# Tuning a helical minibinder against a Streptomyces HEAT repeat protein

The target was a HEAT repeat domain-containing protein from Streptomyces, possibly just one domain of it. The site was a largely helical surface, with nonpolar side chains flanked by charged ones.

Target sequence: MLTGLAELDEWGVPAPESLGGRVRAAVLAELPLLMGCLTDPDPFVRQAAIRLACVGTRPADPAVVRTLADLHESDPSALTRADALTALSLLDPDPATVRDREATALDDRDREVRLAAALSGLDRAEPPYPAALMAVVATARTSS

Starting binder, 64 residues: MKTRKEQALDLILKKISIVKESIKNGEDIEEGLELKENLKEILKIVVKNDPDAKEYAEELIKKV

A model of the two together, with the target as the first chain:
């Protein structure tokens, strides 16, 4: 009789012997290191940790989601804020929070953050793509 | 004593090792190749403009 095998969201916990399951287990075994890297003073270490979380912690540990939210809201590096937003769109299980965060970020003063928000929204969209998101992508890519 | 940057490199290279073993065993080849490339791009971020970190990463790669 199957018990305790969760009705997880569509992402589910991967089988332990699969590639995804082994990578996830390796990340969780070193979660304190990942968390330390997410808050490291070096922005390149933070950026790498954010991206590693995306490839290795689905479904995400709630502490990882909380730390990414803090990085998105307050990190001094626009690249870190943008990368954190992208990671949250993939890892945060609450779709309303994800959409609200992206909507706010579409008006961010920094083009990297606006671009990340638009690309994340487009990744979930189906044709015809929302004109507002397409306009942000066009504007962010041409203002250098 | 390891720096945080060296610890980050260790974490990334451990994941690359897992992925390389999966590919070598013929398991999940397409997913494995995509993940390997993602992990390599992450590695490039950590070592960007940092010759000491790059040297450390190259030494680790010899062990993987």

Nothing was tested at the bench, so all structures and effects on binding here are predictions. Each trial was compared with the parent, meaning the best design up to that point.

## Helix 2 and the front of helix 1

Trial 1 made the change G32Y in binder helix 2, where the glycine only grazed target L19. The predicted effect was negative. The variant could not be placed with confidence, perhaps because there was too little room for a ring.

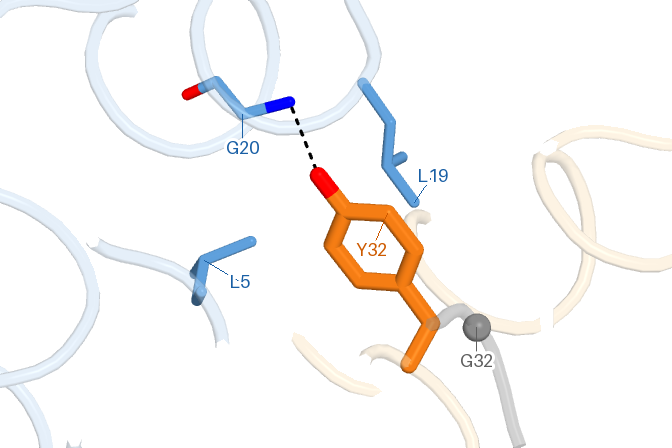
G32Y near target L5, L19 and G20, with the old residue in gray, the new side chain in orange and target residues in blue. The close-ups each come from a single predicted structure, whose polar contacts are dashed; only those that persist from model to model count as bonds in the text.

Trial 2 combined K5F and L11Y in helix 1. K5 formed a salt bridge with target D42 and touched V45, while L11 lay against target E30, L33 and L52. The calculation disfavored the pair. No reliable binding mode emerged, and either the lost charge or the added bulk could have been responsible.

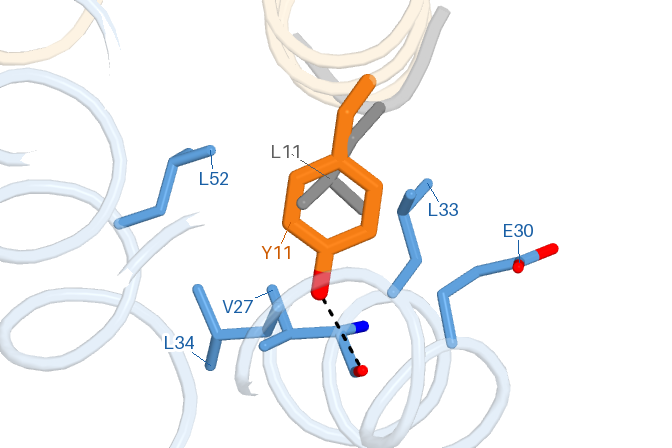
L11Y with target V27, E30, L33, L34 and L52.

Trial 3 tried A8F, also in helix 1, where the alanine just reached target C37. The modelled interface improved greatly. F8 nestled among target C37, V45, A48, A49 and L52, apparently filling a hydrophobic pocket that a methyl group had left mostly empty. Binder K15 also gained contact with target V23. These gains seemed to outweigh some losses, including the salt bridge from binder K14 to target E30. A8F was carried forward.

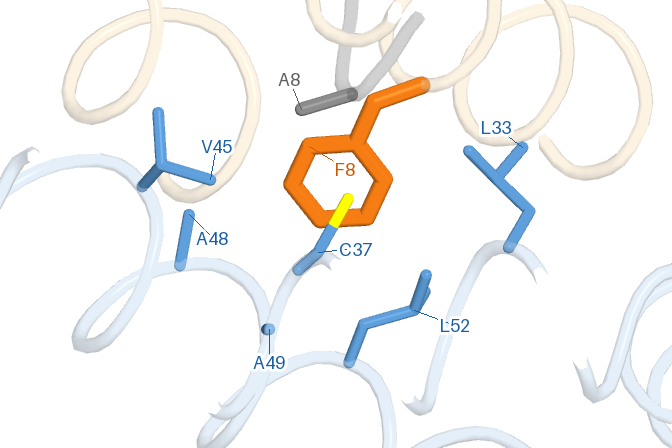
A8F among target L33, C37, V45, A48, A49 and L52.

## The middle of both helices

Trial 4 paired L11F with L35F. L11 still met target E30, L33 and L52, and L35, in helix 2, rested on target L19 and V55. The predicted effect was negative. F11 added target V27 to its neighbors and F35 added target L5 and G20, while binder K15 lost target V23. The contacts did not clearly explain the result, but reaching more of the target was evidently not enough.

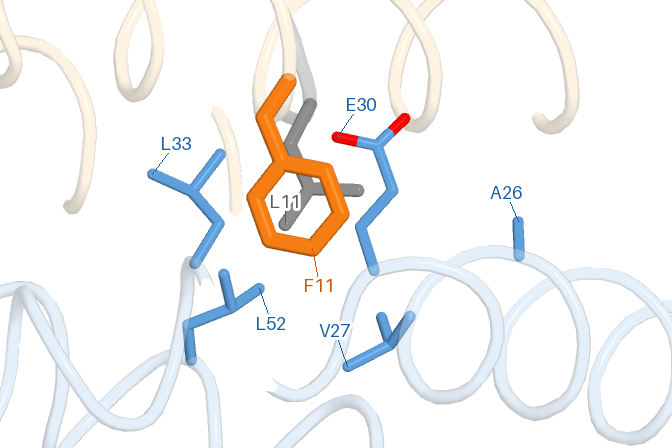
L11F beside target A26, V27, E30, L33 and L52.

In trial 5, V19A trimmed a helix 1 valine that leaned on target L19. The modelled interface was essentially unchanged. The alanine kept only a faint contact, and binder L35 lost target V55. The valine's extra carbons seemed to contribute little, and the parent was retained.

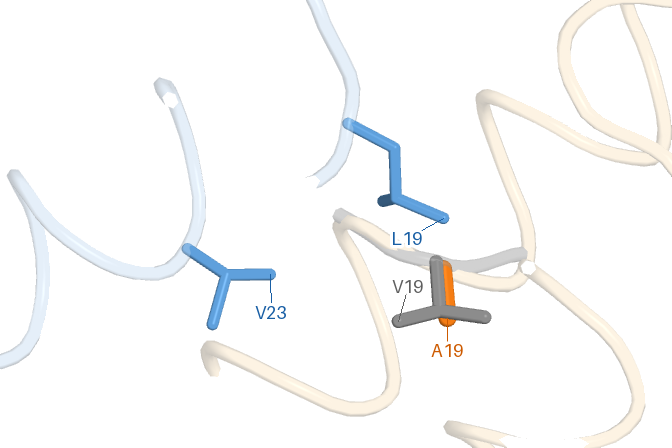
V19A next to target L19 and V23.

Trial 6 introduced L11E and N38E. L11 touched target E30, L33 and L52, whereas N38, in helix 2, had no consistent partner. The calculation strongly favored this variant. E38 formed a salt bridge with target R51. E11 stayed against target L33 and E30 but lost L52, and it put a negative charge beside that of E30. Binder K15 and L35 lost target V23 and V55, respectively. The new salt bridge was the more plausible source of the gain, although neither change was tried alone. Both joined the parent.

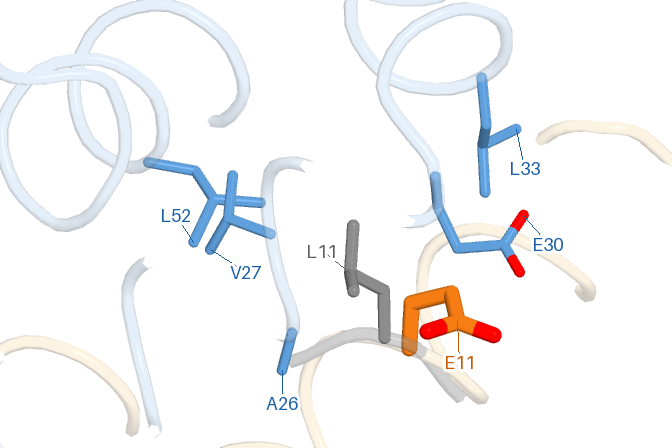
L11E with target A26, V27, E30, L33 and L52.

## Around target L19

Trial 7 made V19W and S22I, replacing helix 1 residues that both contacted target L19. The modelled interface deteriorated sharply, and no dependable pose was found. Since alanine had been tolerated at binder position 19, crowding by the larger side chains was a reasonable guess.

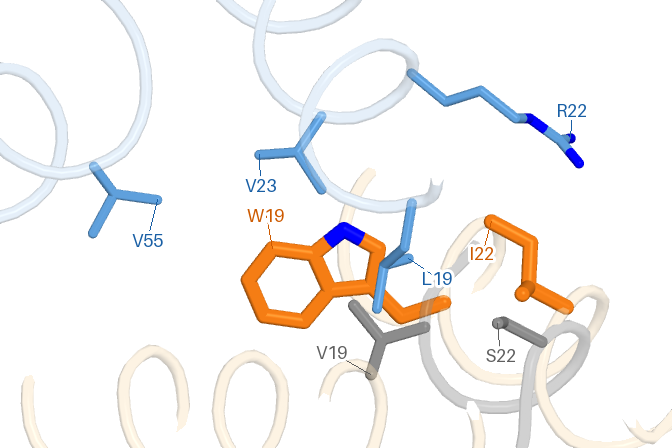
V19W and S22I near target L19, R22, V23 and V55.

Trial 8 brought E31Y and V46A into helix 2. E31 touched target A6 and L19 and hydrogen-bonded to the G20 backbone, while V46 only brushed target A48. The predicted effect was positive. Y31 gave up the hydrogen bond but lay across target L5, A6 and L19, a nonpolar patch that probably suited a ring better than a carboxylate. A46 sat lightly against target F44, V45 and A48. Binder L35 picked up target V23 and V55, while binder R4 lost a hydrogen bond to the target G36 backbone. The credit could not be divided between the changes, and both were kept.

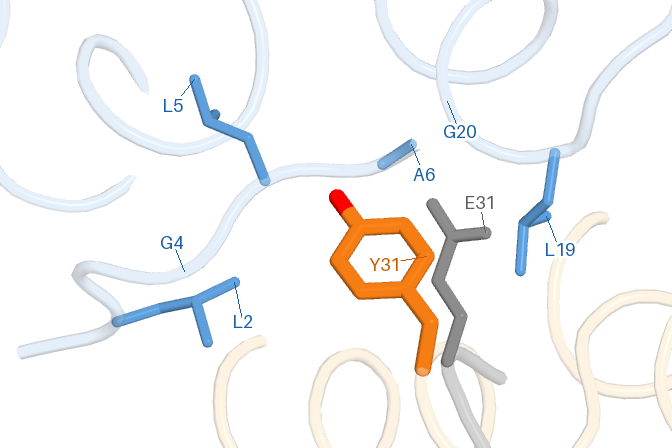
E31Y with target L2, G4, L5, A6, L19 and G20.

Trial 9 tested L35A alone, shortening the leucine that now spanned target L19, V23 and V55. It was heavily disfavored by the calculation, with no trustworthy placement of the binder. This suggested that the leucine was a hydrophobic anchor whose reach alanine could not match.

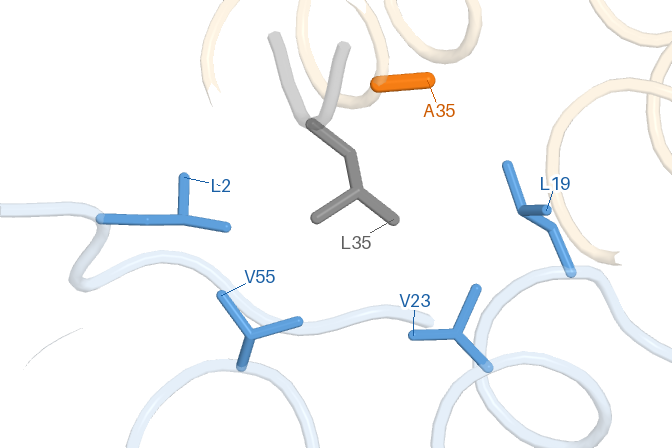
L35A laid onto the parent's pose, with target L2, L19, V23 and V55.

## The polar flanks

Trial 10 combined E11N with N49M. E11 sat against target L33 and the like-charged E30, and N49, in the loop after helix 2, touched target F44. The predicted effect was strongly negative. Yet N11 hydrogen-bonded to target E30 and kept L33, binder K14 regained its salt bridge to E30, and binder D50 no longer sat close to the like-charged target D42. M49 traded target F44 for V45. Losing F44 may have mattered, but the contacts, which mostly looked tidier, did not account for so large a drop.

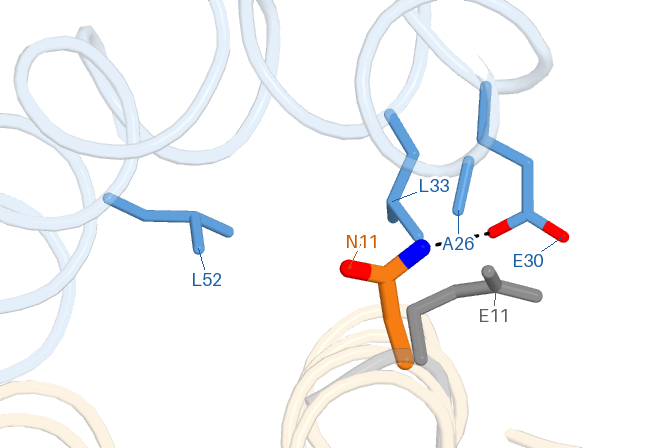
E11N beside target A26, E30, L33 and L52.

Trial 11 put V19W together with E38Y. V19 touched target L19. In this parent, E38 lay against target M1 and L2, hydrogen-bonded to the L2 backbone and paired with R51. The modelled interface deteriorated badly, leaving no credible pose. Tyrosine could not have supplied the salt bridge, but V19W had also been part of trial 7, so the loss could not be pinned on position 38.

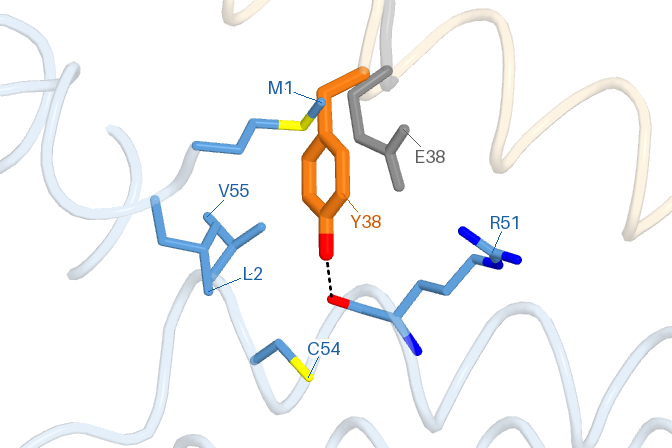
E38Y near target M1, L2, R51, C54 and V55.

## Helix 1 along target A26 and V27

Trial 12 made K15N and V19A. K15 ran along target A26 and V27 and hydrogen-bonded to the A26 backbone, and V19 met target L19. The predicted effect was about neutral, so the parent stayed. N15 merely skimmed target V23, A26 and V27, A19 skimmed target L19, and binder L35 lost target V23. Neither original side chain appeared essential.

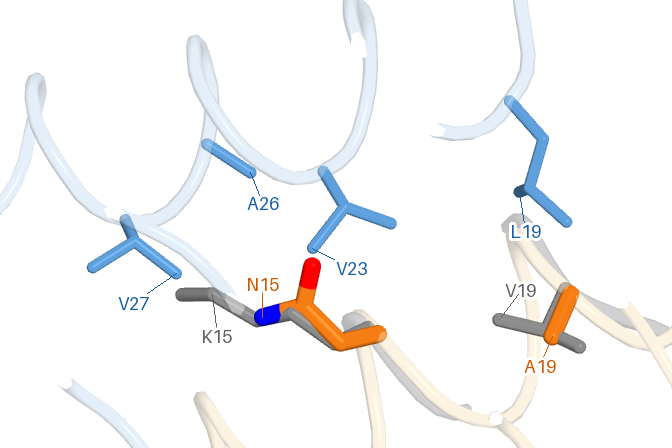
K15N and V19A with target L19, V23, A26 and V27.

In trial 13 the changes were Q7G and K15R. Q7 rested on target L33, and K15 had its contacts with target A26 and V27. This combination was disfavored by the calculation. R15 kept A26 and the backbone hydrogen bond but lost V27, G7 hardly reached L33, and binder F8 lost target V45. With asparagine tolerated at position 15, glycine was the likelier culprit, since it removed a side chain and may have loosened the helix next to F8.

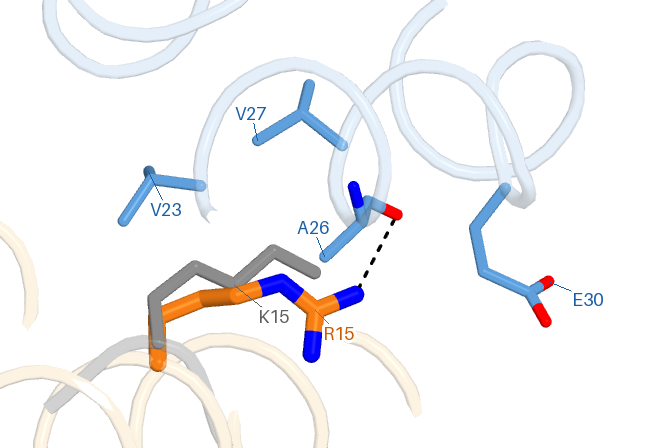
K15R with target V23, A26, V27 and E30.

## The hydrophobic center and its neighbors

Trial 14 paired K15E with L35N, replacing the lysine on target A26 and V27 and the leucine on target L19, V23 and V55. The predicted effect was negative by a wide margin, and the binder's position was left uncertain. An amide was probably a poor match for the leucine's nonpolar neighbors, and E15 may have added repulsion near target E30.

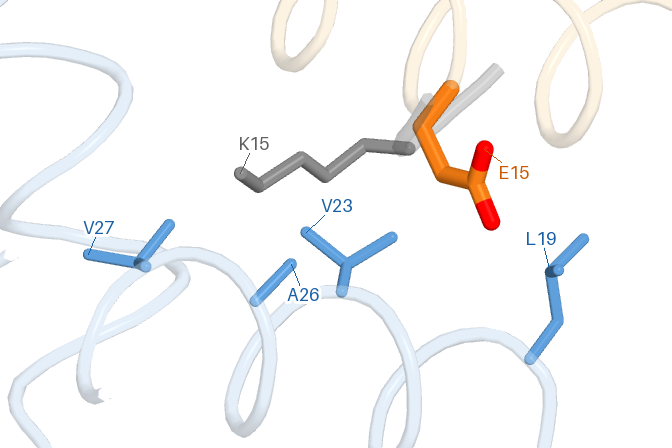
K15E near target L19, V23, A26 and V27.

Trial 15 tried L35R and N49D, with L35 starting on the same hydrophobic patch and N49 on target F44. The modelled interface deteriorated markedly. The binder shifted, and R35 retained only a glancing contact with target V55, although D49 still touched F44. Binder D28 lost its hydrogen bond to the target L19 backbone, and binder Y31 and E38 lost packing against target L5 and L2, respectively. Binder R4 regained its bond to the target G36 backbone. A charge on the nonpolar patch may have dislodged this part of helix 2.

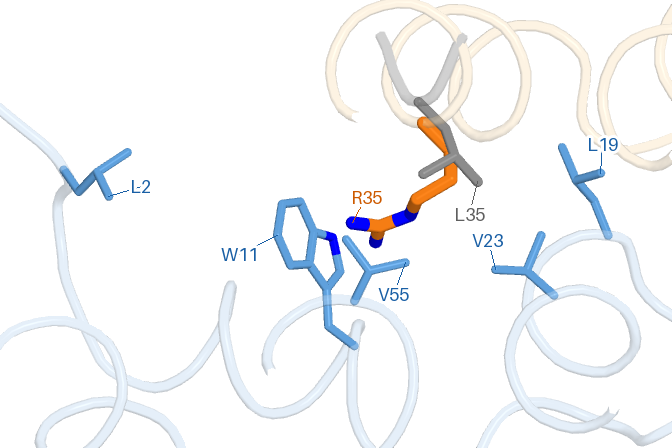
L35R from trial 15, with target L2, W11, L19, V23 and V55.

Trial 16 combined L35R with N49Q, again replacing the residues on the target L19 patch and on target F44. The calculation strongly disfavored it and gave no convincing pose. The arginine shared with trial 15 was the natural suspect, though it was never tried alone.

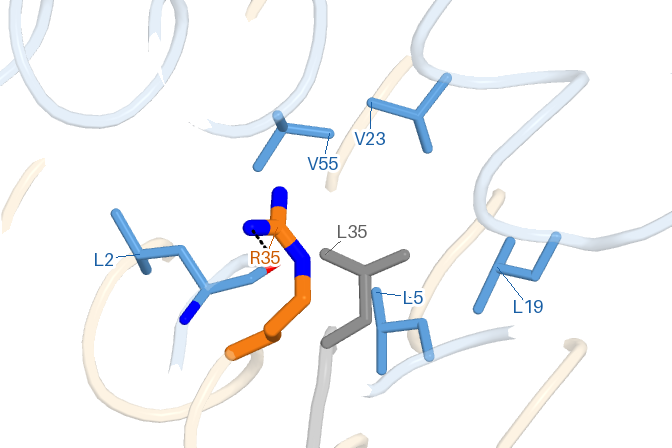
L35R from trial 16, with target L2, L5, L19, V23 and V55.

Trial 17 made F8Y and L35F. F8 filled the pocket of target C37, V45, A48, A49 and L52, and L35 covered target L19, V23 and V55. The predicted effect was severely negative, with no well-defined complex. L35F had been compatible with a pose in trial 4, albeit on an earlier parent, so a hydroxyl forced into the nonpolar pocket may have added to the damage.

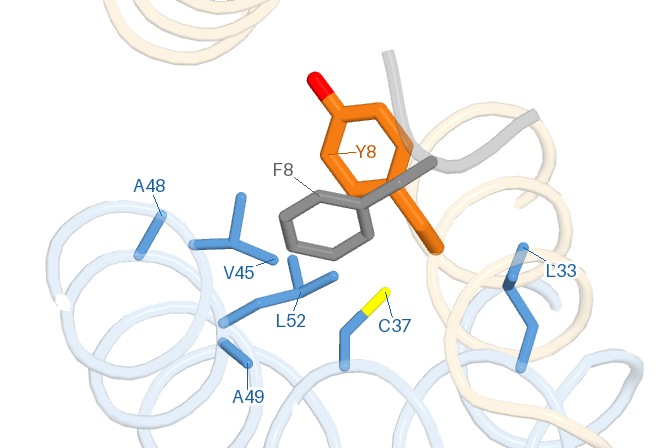
F8Y laid onto the parent's pose, among target L33, C37, V45, A48, A49 and L52.

## The whole interface

The best design came from trial 8 and carried A8F, L11E, E31Y, N38E and V46A. The calculation favored it greatly over the start and predicted its interface with confidence.

Final sequence: MKTRKEQFLDEILKKISIVKESIKNGEDIEYGLELKEELKEILKIAVKNDPDAKEYAEELIKKV

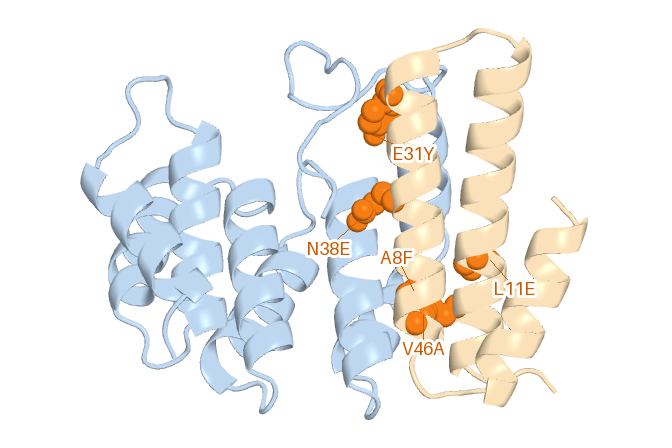
The final complex, with the target pale blue, the binder pale orange and the side chains that differ from the start as orange spheres.

The predictions favored a binder built around two hydrophobic anchors, each supported by a single change. One was phenylalanine at position 8, in the pocket between target C37 and L52. The other was leucine at position 35, over target L19, V23 and V55, where every variant with a smaller, polar, charged or aromatic replacement was disfavored.

Around these, the predictions favored glutamate at binder position 38, facing target R51, and tyrosine at 31, across target L5, A6 and L19. These arrived with E11 and A46, respectively, so their individual worth remained uncertain. Binder I42 and I45 covered the target's F44 to L52 stretch, and binder R4, K5 and E27 paired with target D40, D42 and R22, but none of these was tested in isolation.

Binder positions 15 and 19 tolerated asparagine and alanine. The predictions argued against tyrosine at 32 and, less directly, against tryptophan at 19, aromatics at 11, tyrosine at 8 and glycine at 7. Above all, they favored filling the pocket at position 8 and leaving the leucine at 35 in place.